# Side-chain replacements in a minibinder against a Rothia HMA domain

The binder covered a mostly helical patch on an HMA domain-containing protein from Rothia: two helical stretches bearing several acidic side chains, plus nearby loop residues. All statements about binding here come from computed structures and interface assessments, not from experiments.

Target sequence, possibly one domain of a larger protein: MSTTTVKATGLTCNHCAMSVSEEVSEVPGVTGVTVDVVKDGVSTVTIEHEGTLNTQAVADAIVEAGFTPAV

Starting 92-residue minibinder: SERKRRNLTIGNRFVLAAVRHLDNNGFSSEIVDRLYRDGMRKVKYAAAEASVDRLIKTMDEILRDFLAAGPSEDVAAELRRIHEDAVRAALQ

In the starting model, binder helix 1 ran from target D60 and the V63–F67 segment across to target S19, H15 and T12. Helix 2 met target H15, M18, S19 and E26. Each candidate made one replacement in the parent sequence, meaning the best design at that point.

## 1. N12→R

This helix 1 replacement was predicted to bind worse. Binder N12 had donated a hydrogen bond to the backbone of target E64 and rested against target A65, whereas the arginine candidate could not be placed reliably. Arginine was probably too long for a contact made by a short amide, and N12 stayed.

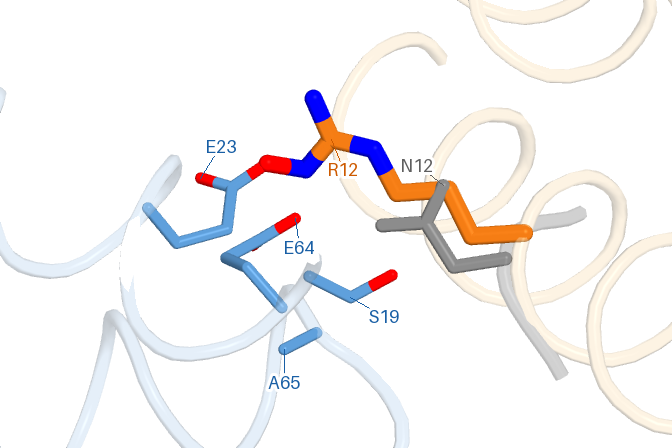
N12→R near target S19, E23, E64 and A65, with the old side chain gray, the new one orange and target residues blue. Here and below, any dashes link polar atoms that lie close in one sampled model; only those that persist from model to model count as bonds in the text.

## 2. D33→Y

On helix 2, D33→Y was predicted to be damaging. The aspartate had hydrogen-bonded to target H15, and with tyrosine no dependable binding arrangement emerged. A compact carboxylate suits a histidine partner, while tyrosine would likely hold its hydroxyl too far out.

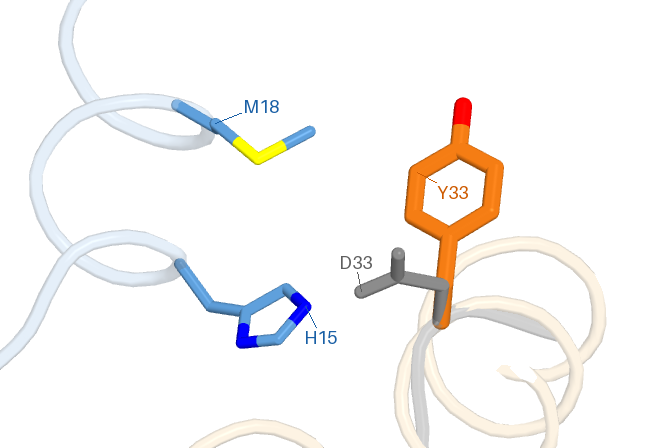
D33→Y laid onto the parent's pose, beside target H15 and M18.

## 3. D33→L

Leucine at the same position was also predicted to bind more weakly. It is close to aspartate in size but cannot hydrogen-bond to target H15, and the binder's placement became uncertain. Together, the two replacements suggested a need for a short polar group, and the parent sequence kept D33.

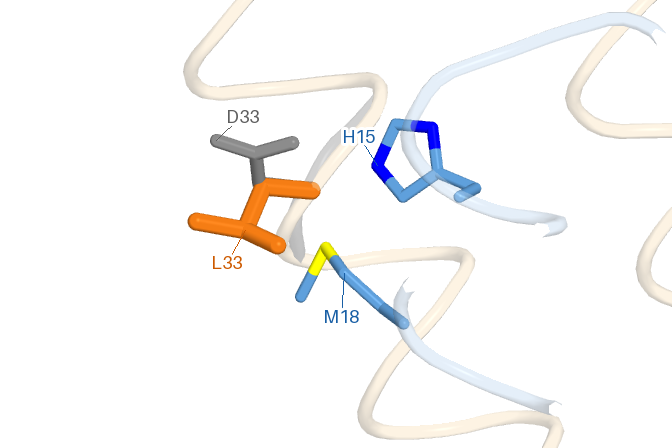
D33→L superimposed on the parent's pose, with target H15 and M18.

## 4. M40→N

The M40→N candidate, altered in helix 2, was predicted to bind worse and was dropped. Methionine had only grazed target S19, so its contacts did not explain why asparagine left no convincing complex. A short polar residue may have supported the binder's own helix less well.

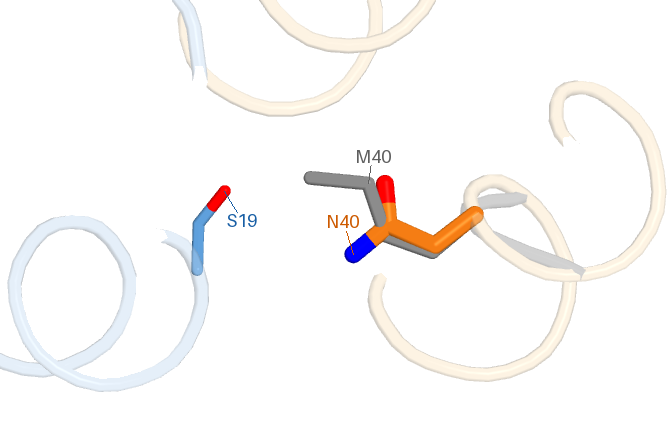
M40→N laid onto the parent's pose, next to target S19.

## 5. R13→Q

Weaker binding was predicted for R13→Q in helix 1. The arginine had lain against target G66 and hydrogen-bonded to its backbone, while glutamine gave no settled docking. Glycine leaves its backbone accessible, and glutamine may have lacked the reach to use it.

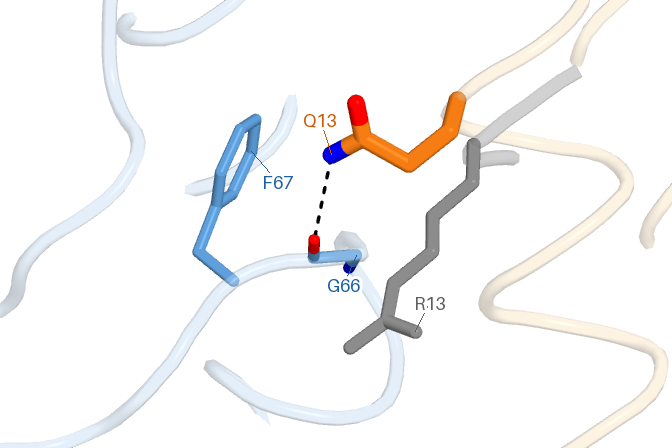
R13→Q beside target G66 and F67.

## 6. L8→A

With L8→A in helix 1, the binder was predicted to bind far more tightly, and this candidate became the parent sequence. Alanine still touched target E64, as leucine had, and binder R5 gained close packing against target D60, its salt-bridge partner. Removing hydrophobic bulk beside an acidic surface may have let the helix seat better, although the contact change was modest for so large an effect.

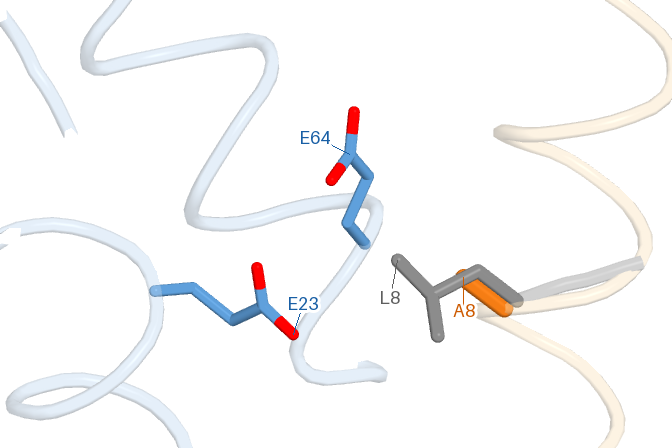
L8→A with target E23 and E64.

## 7. T9→H

One residue along, T9→H was predicted to be strongly damaging. Histidine preserved threonine's hydrogen bond to the backbone of target V63 and added packing against target V63 and G66. Those contacts did not account for the loss, though the ring may have been awkward to fit so near the target backbone. T9 was retained.

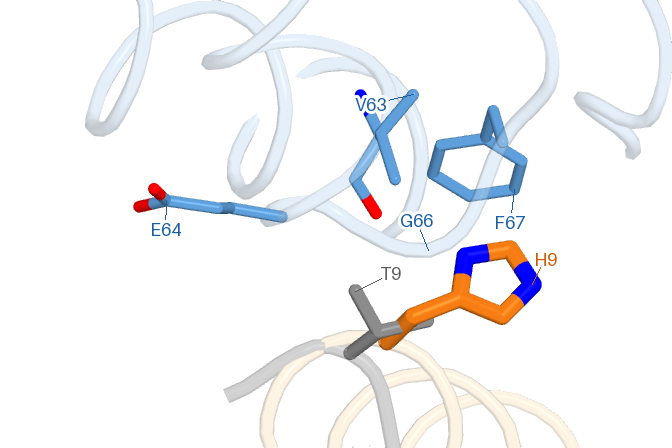
T9→H among target V63, E64, G66 and F67.

## 8. D60→E

Replacing the binder's own D60, on helix 3, was predicted to be tolerated, with binding about unchanged. Neither aspartate nor glutamate made a lasting target contact, so an extra methylene with the same charge presumably mattered little. The replacement was not carried forward.

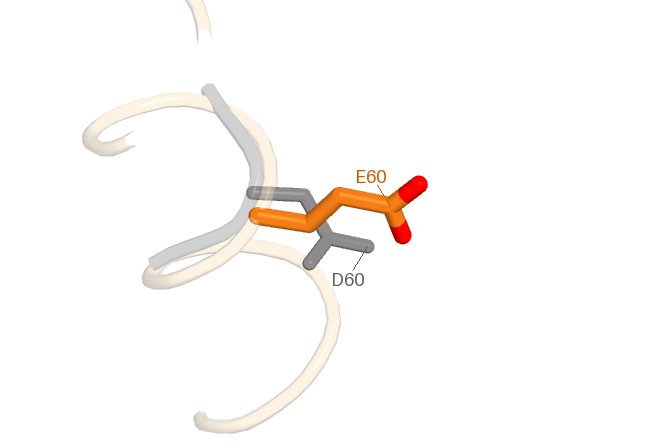
Binder D60→E, with no target residue near enough to draw.

## 9. R20→E

The charge reversal R20→E in helix 1 was predicted to be advantageous and joined A8 in the parent sequence. Both side chains hydrogen-bonded to T12 in a target loop, which is chemically reasonable because threonine can donate or accept. Glutamate may have offered better geometry, but the contacts alone did not show why it was preferred.

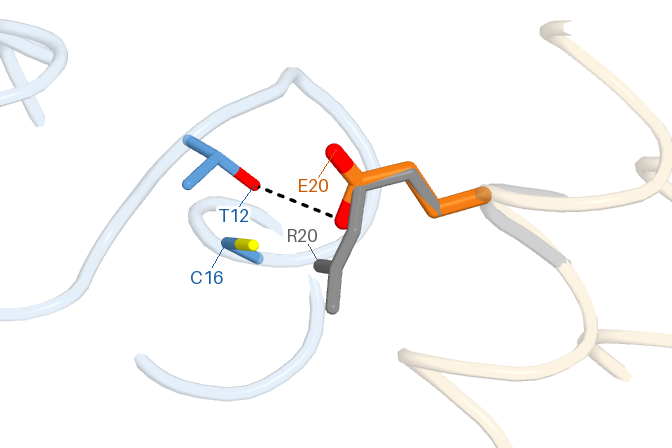
R20→E near target T12 and C16.

## 10. R13→A

This candidate was predicted to bind far worse. Alanine removed both the guanidinium group available to bond with the backbone of target G66 and the long stem that could lie over that residue. No reliable complex remained, consistent with binder R13 serving as an anchor.

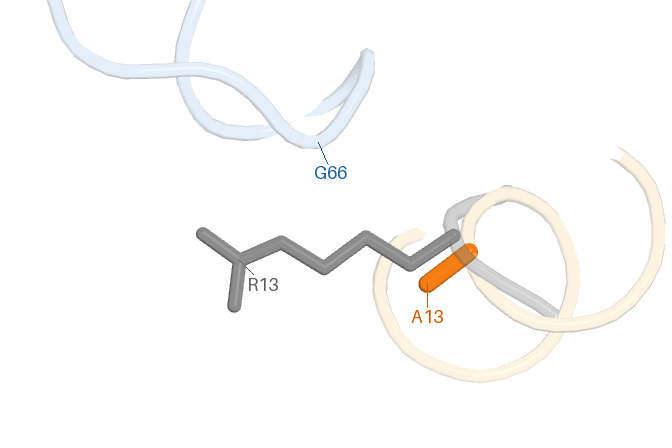
R13→A opposite target G66.

## 11. N12→R

Tried again in the parent sequence carrying A8 and E20, N12→R was predicted to bind much more weakly. Asparagine had still bonded to the backbone of target E64, and arginine again left the binding mode unresolved. A positive charge near acidic target residues apparently could not make up for a poor fit.

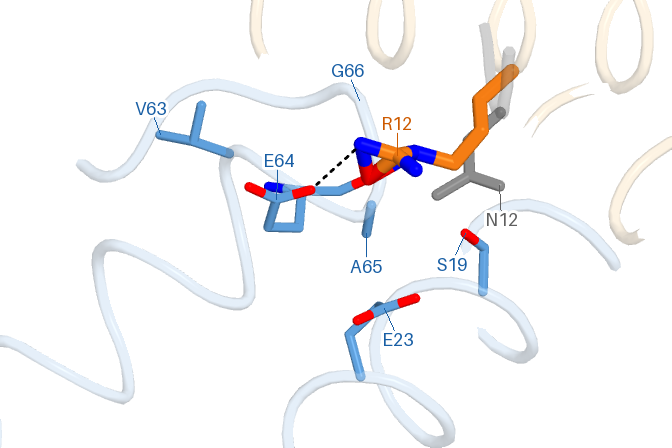
N12→R with target S19, E23 and V63 through G66.

## 12. R13→G

Glycine in place of binder R13 was predicted to be severely damaging. No side chain was left to cover target G66 or reach its backbone, and the binder found no well-defined position. Glycine can also destabilize a helix, but the losses with glutamine and alanine pointed to the missing arginine as the shared cause.

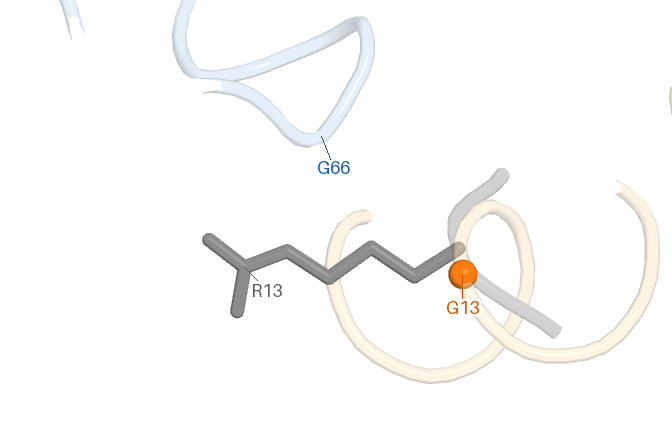
R13→G beside target G66.

## 13. N12→E

Much weaker binding was predicted for N12→E. Asparagine's amide can donate a hydrogen bond to the backbone of target E64, which a charged glutamate cannot, and this candidate yielded no trustworthy placement. Repulsion from nearby target acids may have added to the penalty.

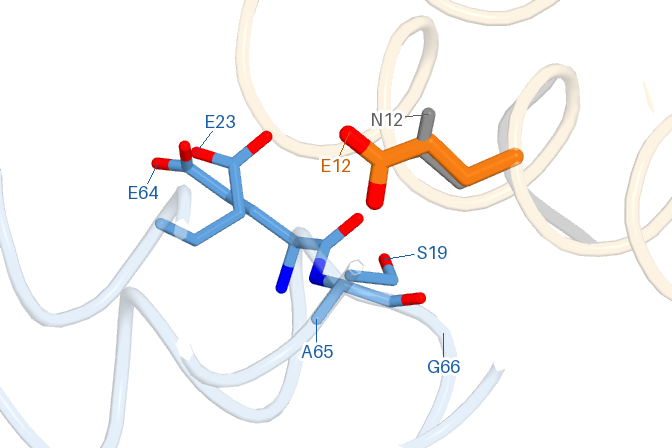
N12→E laid onto the parent's pose, near target S19, E23, E64, A65 and G66.

## 14. E20→K

The E20→K candidate was predicted to bind far worse, so E20 stayed. Glutamate had hydrogen-bonded to target T12, while lysine left the complex poorly defined. Charge alone seemed an incomplete explanation, since arginine had also bonded to T12. The shape and reach of the polar group probably mattered too.

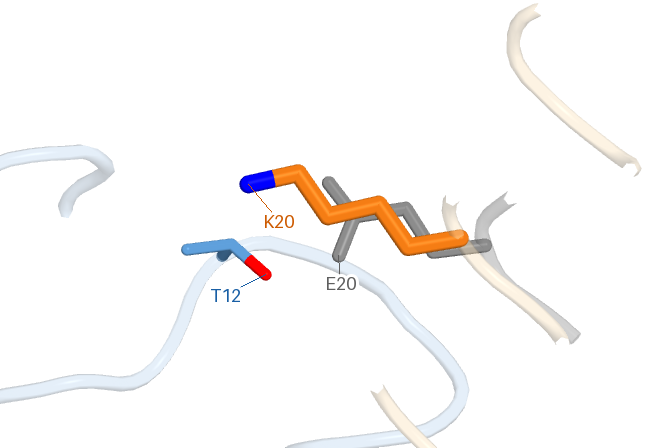
E20→K next to target T12.

## 15. T9→I

Isoleucine at binder position 9 was predicted to be highly damaging. Threonine had touched target V63 and bonded to its backbone. Isoleucine, also beta-branched but lacking the hydroxyl, only pressed against target V63 and E64, and binder R5 lost its packing against target D60. Nonpolar contact appeared to be a poor substitute for the hydrogen bond.

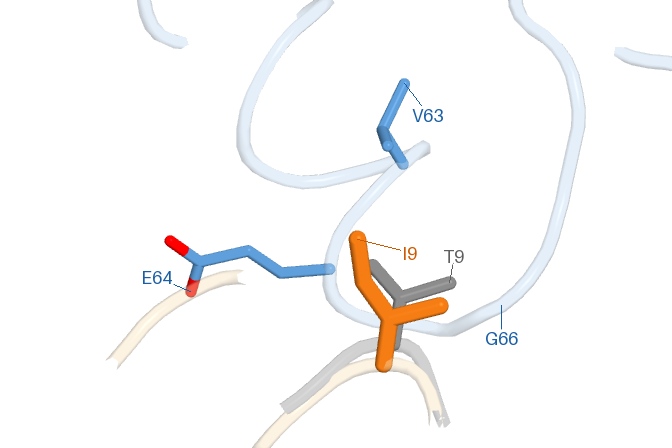
T9→I with target V63, E64 and G66.

## 16. N12→Y

With N12→Y, the binder was predicted to bind much more weakly. A bulky ring replaced the small amide that had bonded to the backbone of target E64, and no clear docking resulted. Basic, acidic and aromatic replacements had all lost ground here, suggesting that their greater size was a common problem.

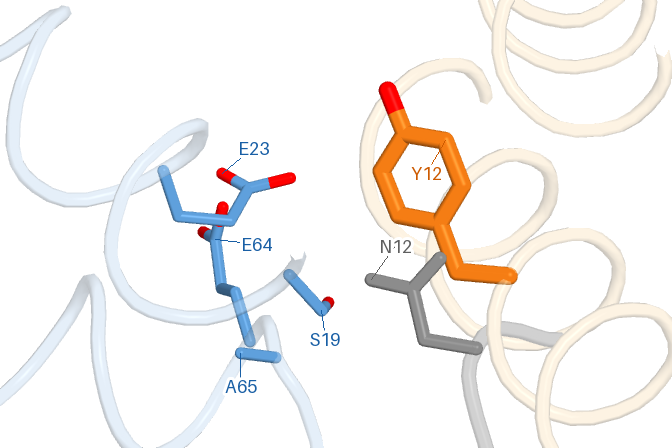
N12→Y near target S19, E23, E64 and A65.

## 17. K4→R

Near the start of helix 1, K4→R was predicted to bind better and entered the parent sequence. Lysine had made no persistent target contact, whereas arginine formed a salt bridge with target E64. With the charge unchanged, the gain probably came from arginine's longer reach and broader hydrogen-bonding head.

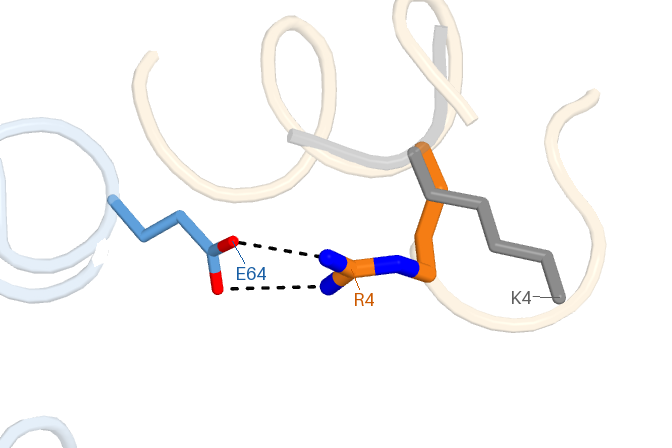
K4→R alongside target E64.

## 18. T9→N

The T9→N candidate was predicted to bind far worse and was set aside. Asparagine kept the hydrogen bond to the backbone of target V63 and also nestled against that residue, so the contacts left the loss unexplained. Taken with histidine and isoleucine, it suggested that the site favored threonine's small size and hydroxyl together.

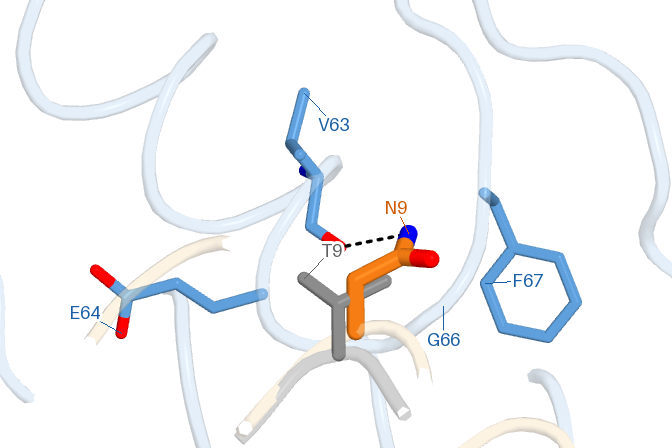
T9→N among target V63, E64, G66 and F67.

## What this target wants from a binder

The best design combined K4→R, L8→A and R20→E. It was predicted to bind far better than the start, with a confidently modelled interface.

Final sequence: SERRRRNATIGNRFVLAAVEHLDNNGFSSEIVDRLYRDGMRKVKYAAAEASVDRLIKTMDEILRDFLAAGPSEDVAAELRRIHEDAVRAALQ

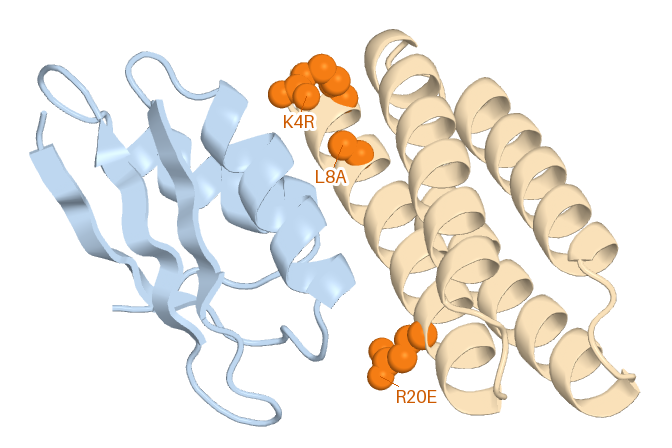
The whole final complex, with the target pale blue, the binder pale orange and side chains differing from the start as orange spheres.

The predictions favored closely fitted hydrogen bonds to the target backbone: a small hydroxyl at binder T9 for target V63, a short amide at N12 for target E64, and a long arginine at R13 for target G66. Beside these, they favored alanine over leucine at binder position 8, with R4 and R5 forming salt bridges to target E64 and D60, respectively.

Across the patch, the preferred side chains were acids, with binder E20 meeting target T12 and binder D33 meeting target H15. Binder L16, V19 and Y36 supplied hydrophobic and aromatic packing around target H15, and binder K44 paired with target E26, although these positions, like R5, were never varied.

The predictions argued against larger residues at binder positions 9 and 12, shorter ones at 13, lysine at 20, leucine or tyrosine at 33, and asparagine at 40. On this acidic surface, neither added positive charge nor added contact was enough by itself to improve predicted binding, and the side chain's fit to its site appeared to matter more.